Client: The target is a zinc-finger-containing protein from Gammaproteobacteria: MSAFTLRPTCRLAPLADKPLRDSRNRCKKPFERIWRDGLMSRADAYAWLAKQLGLSAAECHFGLFDVDRCERAKRICDQYLEAIYTSSARWG

The starting nanobody, numbered sequentially, is: QVQLVESGGGLVQAGGSLRLSCAASGSILSGAPVGWYRQAPGKQREVVATSLTLRKINYADSVKGRFTISRDNDKNTVDLQMNNLKPEDTADYYCRADILITAAIVAEYWGQGTQVTVSS

Modelled complex:
Amino acid sequence: MSAFTLRPTCRLAPLADKPLRDSRNRCKKPFERIWRDGLMSRADAYAWLAKQLGLSAAECHFGLFDVDRCERAKRICDQYLEAIYTSSARWG
Amino acid sequence: QVQLVESGGGLVQAGGSLRLSCAASGSILSGAPVGWYRQAPGKQREVVATSLTLRKINYADSVKGRFTISRDNDKNTVDLQMNNLKPEDTADYYCRADILITAAIVAEYWGQGTQVTVSS
């Protein structure tokens, strides 16, 4: 198909969106693991992430994140998960 | 600065109950591994109960079925309910929490301890 297109530029809009969508998906995975693994409740995880990013609750939605904020969020969540699981492994 | 403060220790008859509480300064126990350790005179400090996540809770074999660890995120506390106490439970009890200081740094914090004495 060119599944989209008589107009390749309409596909360019999806192509322009694709790096942002990919960034959002990449940062959502480690974030969701935080509450999926039971480290925090889902609500607490959102409040925590908002605080880490300096955002209000209203601003802390992945659909509002640009690429730079997604990468910050991913780094923060990955580092938290690594730190917590490394710490947990040292308990007696 | 994070501080952990234990309370609830004391003298109790065998078969009795005590509830220990560990209060943290600030709202910092959410997402933190927490637990209780104890140290009897002349012995090594041993783990008693851990809550490594909200769902991953473990107990020393010697206290299973008698002790219960719980969290209260609203009060920012972690508690240890101790039932059917035995003289062997006599020890200093310590709260531990591994607190996230920054997104990347987890620091190990201990309370100063609370004494539990179980008399025959």
């Amino acid at each position: 198909m060119s599944a989209f297109t008589l107009r390749p530029t309409c596909r360019l809009a999806p192509l322009a969106d694709k790096p942002l969508r990919d960034s959002r998906n990449r940062c959502k995975k480690p974030f969701e693991r935080i509450w999926r693994d039971g480290l925090m409740s889902r609500a607490d995880a959102y409040a925590w992430l908002a605080k880490q990013l300096g955002l209000s609750a209203a601003e802390c939605h992945f659909g509002l994140f640009d690429v730079d904020r997604c990468e910050r969020a991913k780094r923060i969540c990955d580092q938290y998960l690594e730190a917590i699981y490394t710490s947990s492994a040292r308990w007696g | 600065q994070v501080q952990l403060v234990e309370s609830g220790g004391g003298l109790v008859q065998a078969g009795g109950s005590l509830r220990l509480s560990c209060a943290a300064s600030g709202s910092i126990l959410s997402g933190a591994p927490v637990g209780w350790y104890r140290q009897a005179p002349g012995k090594q400090r041993e783990v008693v109960a851990t809550s490594l996540t909200l769902r991953k809770i473990n107990y020393a074999d010697s206290v299973k079925g008698r002790f219960t660890i719980s969290r209260d995120n609203d009060k920012n506390t972690v508690d240890l309910q101790m039932n059917n106490l035995k003289p062997e439970d006599t020890a200093d009890y310590y709260c531990r929490a591994d607190i996230l200081i920054t997104a990347a740094i987890v620091a190990e914090y201990w309370g100063q301890g609370t004494q539990v004495t179980v008399s025959s």

Consultant: All structures and binding effects here are computed and would need testing by experiment.

Client: What does L52S+D98I do to the starting design, our first reference?

Consultant: Predicted binding is much weaker, with no reliable pose. In the reference, CDR2's Leu52 packs against target Trp91, and CDR3's Asp98 hydrogen-bonds to target Ser87 and Trp91. Serine offers less packing surface and isoleucine's side chain cannot hydrogen-bond, so either could be responsible.

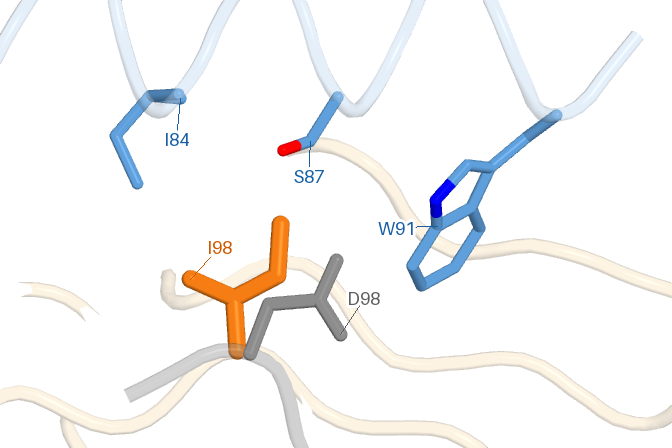
D98I beside target Ile84, Ser87 and Trp91, with the old side chain gray, the new one orange and target residues blue. In every panel, a dashed line is a polar contact in that particular model; only those that persist from model to model count as bonds in the text.

Client: What about L100P, in CDR3?

Consultant: Predicted affinity is higher, making this the reference. Proline keeps leucine's contact with target Tyr80, and binder Thr53 gains one with target Gly38. The rigid ring may steady the loop while suiting an aromatic neighbor.

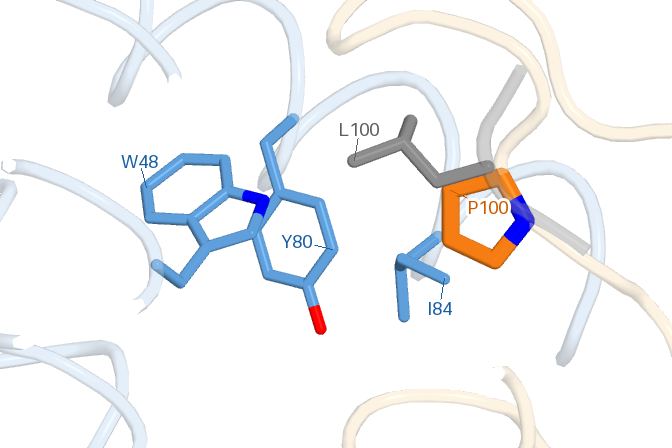
L100P with target Trp48, Tyr80 and Ile84.

Client: And A103G+V106I, in the same loop?

Consultant: That is a predicted loss. Ala103 touches target Ile76 and makes a backbone hydrogen bond with Tyr80; glycine gives up both and only grazes Gln79. Ile106 covers target Ala83, Ile84 and Ser87 as valine does, so position 103 is the likelier cause.

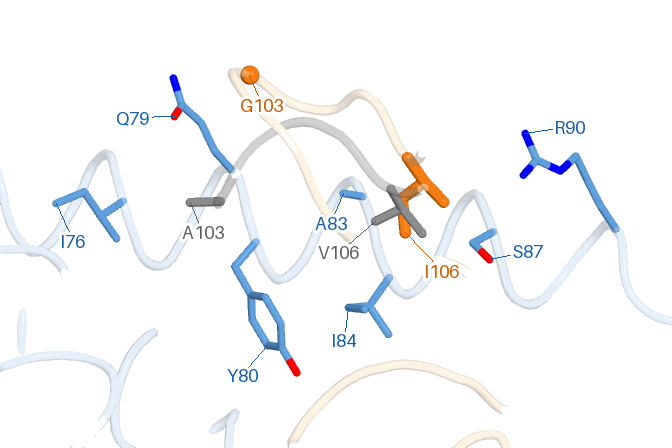
A103G+V106I with target Ile76, Tyr80, Ala83 and Ser87.

Client: How does R96Y+D98L fare?

Consultant: It is computed to be strongly unfavorable, and no dependable pose emerges. CDR3's Arg96 normally lies against target Trp91, while Asp98 hydrogen-bonds to it. Leucine cannot supply that bond, and tyrosine may fit poorly where flexible arginine sits.

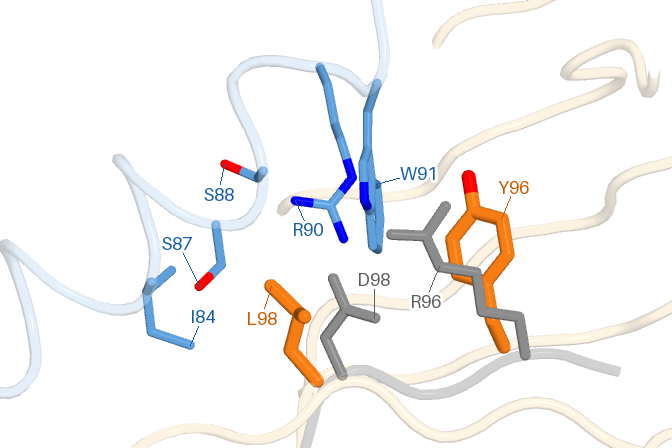
R96Y+D98L with target Ser87, Arg90 and Trp91.

Client: What happens with S30R+R96F+V106S?

Consultant: Predicted affinity is far lower, with the pose unresolved. Three reference contacts are at stake: CDR1's Ser30 hydrogen-bonding to target Asp44, Arg96 on Trp91, and Val106 on the Ala83 patch. Arginine could in principle pair with Asp44, but the effects cannot be separated.

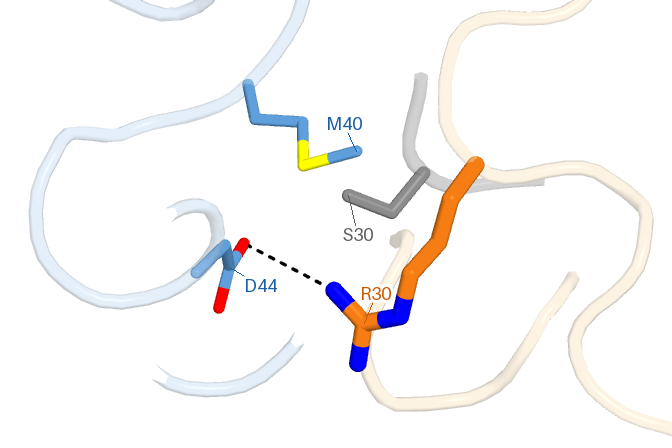
S30R with target Met40 and Asp44.

Client: What about A104G, in CDR3?

Consultant: Predicted binding is essentially unchanged, so the reference stays. Alanine rests on target Gln79, whereas glycine only brushes that area, and binder Ala103 loses its backbone bond to Tyr80. Neither contact appears indispensable.

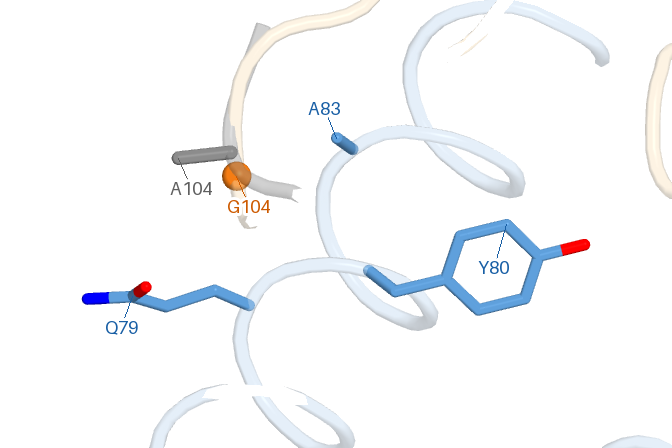
A104G with target Gln79, Tyr80 and Ala83.

Client: And D98L+P100A?

Consultant: The predicted loss is large. Leu98 packs against target Ile84, Ser87, Ser88 and Trp91 but forfeits aspartate's hydrogen bonds. Ala100 lacks proline's contact with Tyr80, and framework Tyr37 and Val47 leave the target's end. The added hydrophobic contact apparently cannot compensate.

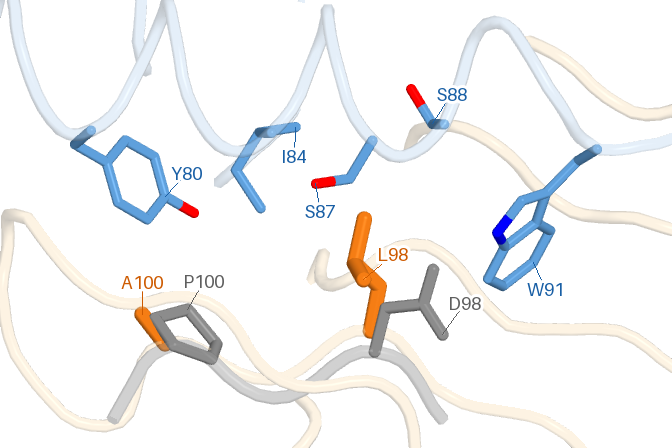
D98L+P100A with target Tyr80, Ser87 and Trp91.

Client: What does P33W+P100I do?

Consultant: Predicted binding is far weaker, without a credible pose. In the reference, CDR1's Pro33 sits against target Ile84 and Trp91, and Pro100 against Tyr80. Tryptophan may be too bulky, and isoleucine removes a backbone restraint.

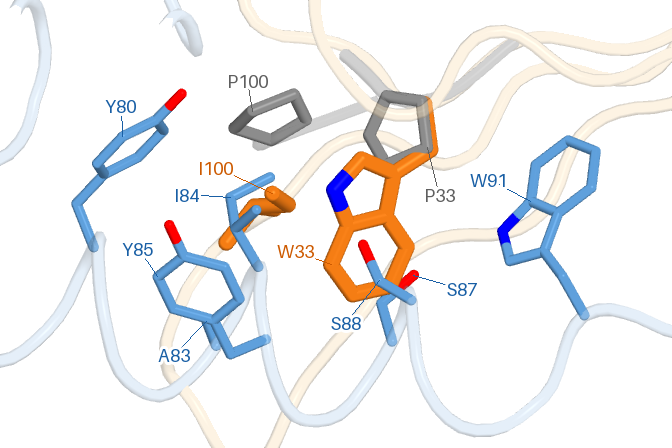
P33W+P100I laid onto the earlier design's pose, with target Tyr80, Ile84 and Trp91.

Client: How about A104T?

Consultant: This is computed to be very unfavorable. Threonine touches target Gln79 just as alanine does, so the contacts don't explain it. Since glycine is tolerated, a branched side chain may strain the loop.

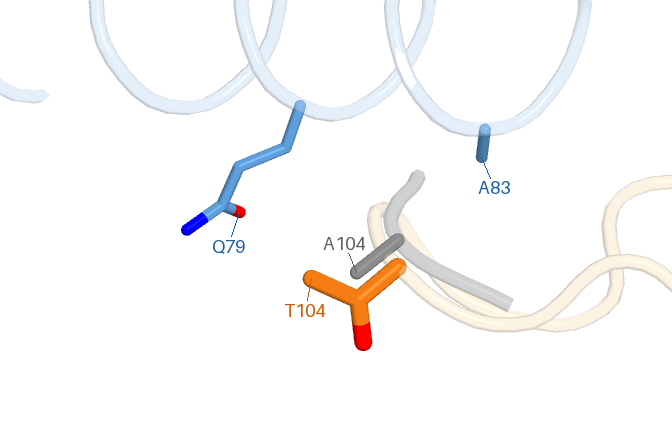
A104T with target Gln79 and Ala83.

Client: And P33R+T50R?

Consultant: Predicted affinity is lower. Both arginines keep the old contacts and add hydrogen bonds to the target backbone, Arg33 at Ile84 and CDR2's Arg50 at Trp91, though framework Val47 loses target Gly92. Burying two charges beside hydrophobic residues may cost more than those bonds return.

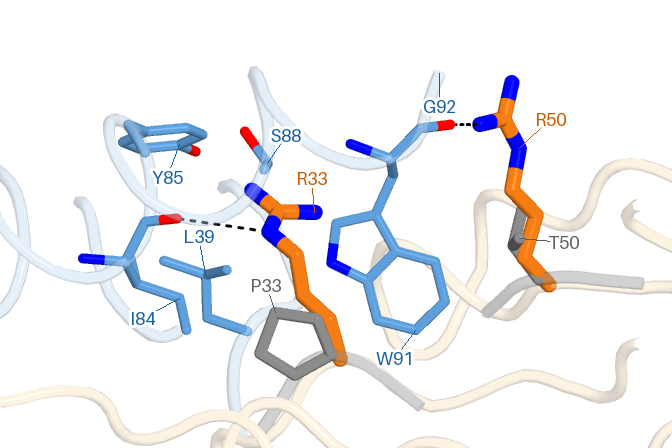
P33R+T50R with target Ile84, Tyr85, Ser88 and Trp91.

Client: What comes of P33I+T102G+A107P?

Consultant: A predicted gain, which becomes the reference. Ile33 extends proline's packing from target Ile84 and Trp91 to Ser87 and Ser88, although binder Leu52 slips off Trp91. In CDR3, Gly102 only skims the target and Pro107 makes no lasting contact. A snugger hydrophobic fit at 33 is plausible, but loop shape could also contribute.

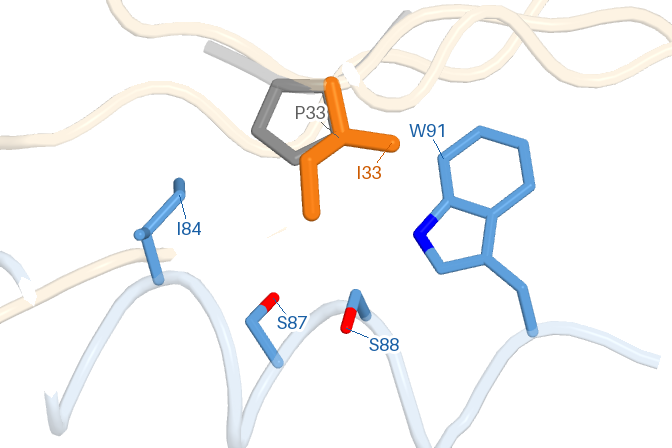
P33I with target Ile84, Ser87, Ser88 and Trp91.

Client: What about G31I+A103T?

Consultant: Predicted affinity is much lower. CDR1's Gly31 makes backbone hydrogen bonds to target Leu39 and Tyr80; isoleucine trades both for packing on Met40. Thr103 keeps alanine's contacts and adds a hydrogen bond to target Gln79, so I suspect the lost glycine, which may permit a close backbone approach.

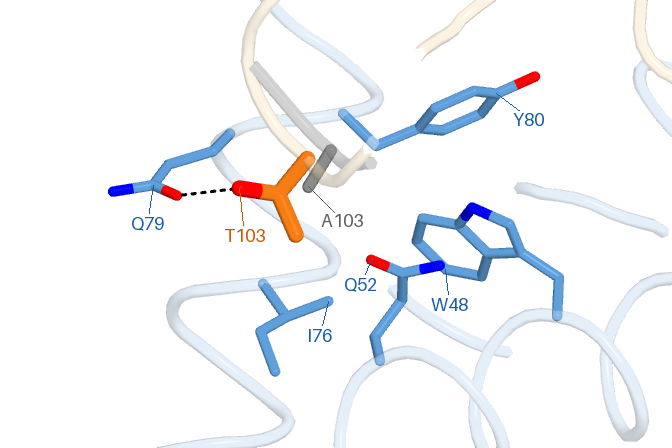
A103T with target Gln52, Ile76, Gln79 and Tyr80.

Client: And R96Y+A103M?

Consultant: Another large predicted loss, with no trustworthy pose. Tyrosine removes a positive charge near target Arg90, but may disturb Arg96's packing on Trp91. Methionine could also crowd the spot where Ala103 meets target Ile76.

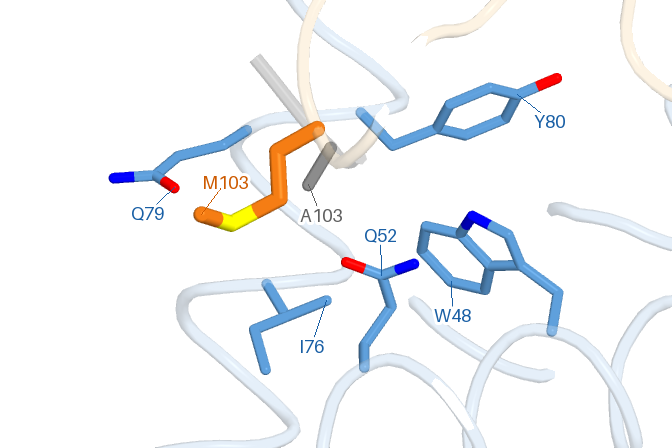
A103M with target Ile76, Gln79 and Tyr80.

Client: How does T50L+R55K+D98S do?

Consultant: It is computed to be unfavorable. Leu50 still packs on target Trp91, and Ser98 preserves aspartate's hydrogen bonds. In CDR2, Arg55 bonds to the backbone of target Arg36 and Asp37, while lysine holds only Arg36. That may matter, though framework contacts also shift.

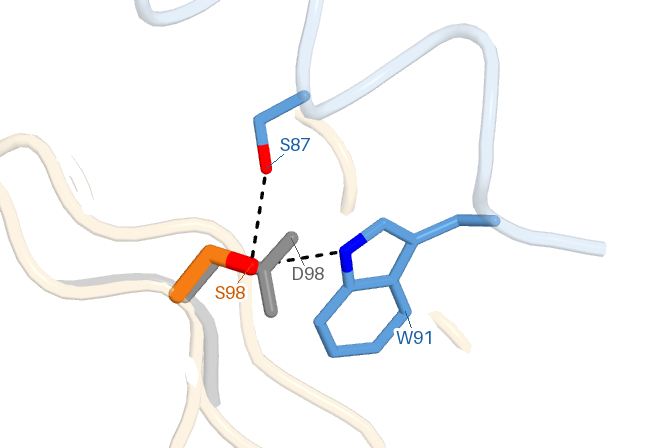
D98S with target Ser87 and Trp91.

Client: What about D98S+A104G?

Consultant: Predicted binding is stronger, and this becomes the reference. Ser98 keeps the hydrogen bond to target Trp91 but not Ser87, while Gly104 loosens contact with Gln79. Binder Leu52 returns to Trp91 and framework Asn73 bonds to target Asp44, as Tyr37 and Val47 disengage. A104G alone is neutral on an earlier reference, which points to serine without proving it; an uncharged polar group may be easier to bury.

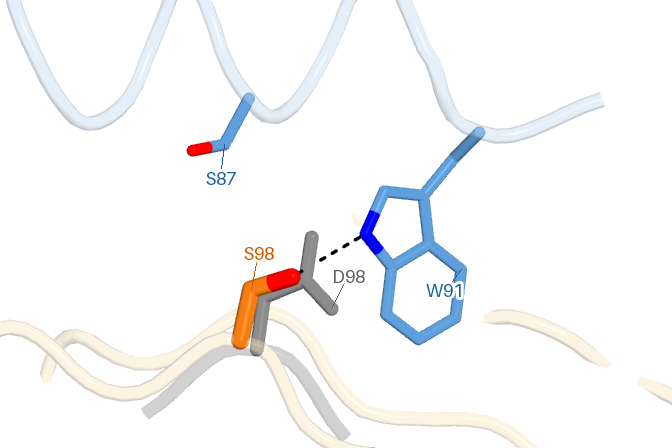
D98S alongside target Ser87 and Trp91.

Client: And T53V+A103N?

Consultant: Predicted affinity is lower. Thr53 touches target Gly38, but valine moves onto Leu39, Ile84, Tyr85 and Ser88. Asn103 exchanges a faint Gln79 contact for a backbone hydrogen bond to Gln52. Binder Leu54 loses its backbone bond to Gly38 and Thr50 leaves Trp91, suggesting that the shifted pose sacrifices useful anchors.

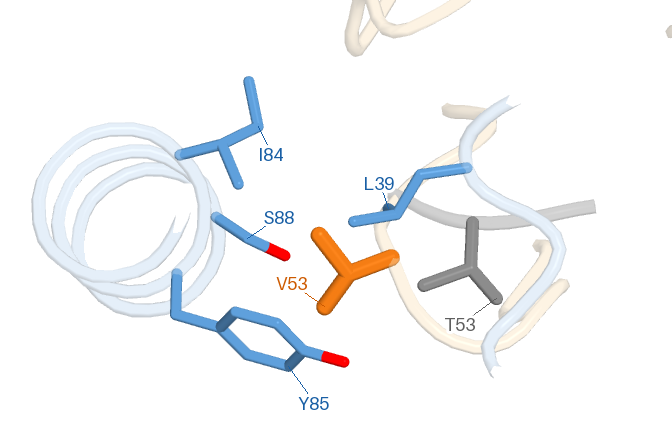
T53V with target Leu39, Ile84, Tyr85 and Ser88, the old binder laid onto the new pose.

Client: Which design is best overall?

Consultant: The one carrying P33I+D98S+L100P+T102G+A104G+A107P, with a confidently modelled interface and much stronger predicted binding than the start: QVQLVESGGGLVQAGGSLRLSCAASGSILSGAIVGWYRQAPGKQREVVATSLTLRKINYADSVKGRFTISRDNDKNTVDLQMNNLKPEDTADYYCRASIPIGAGIVPEYWGQGTQVTVSS

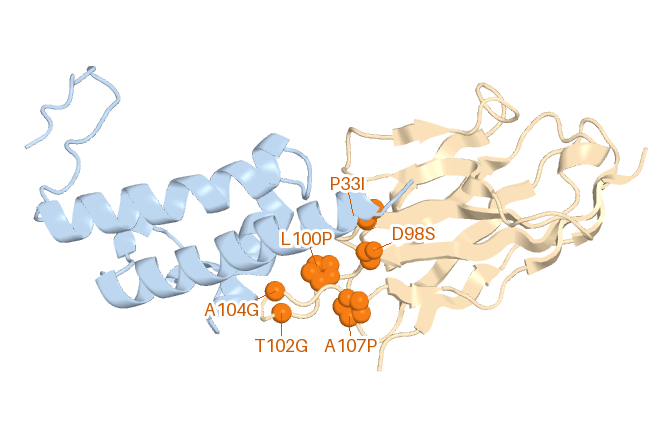
The whole final complex, target pale blue and binder pale orange, with side chains that differ from the start as orange spheres.

Client: So what does this target want from a binder?

Consultant: The predictions favor surrounding target Trp91 with binder Ile33, Thr50, Leu52, Arg96 and a small hydrogen-bonding residue at 98. Along the target's helix, they favor a medium hydrophobic side chain at 33 against Ile84, proline at 100 against Tyr80, valine at 106 against Ala83, and alanine or glycine at 104.

They also favor keeping the bonds to the target backbone from Arg36 to Leu39, made by binder Arg55, Leu54 and Gly31, along with Ser30 and Asn73 bonding to target Asp44.

Threonine at 104 is best avoided. So, less certainly because they only appear in combinations, are aromatics at 96, hydrophobic residues at 98, tryptophan or arginine at 33, and replacements for Gly31 or Ala103. Extra contacts alone do not assure a predicted gain.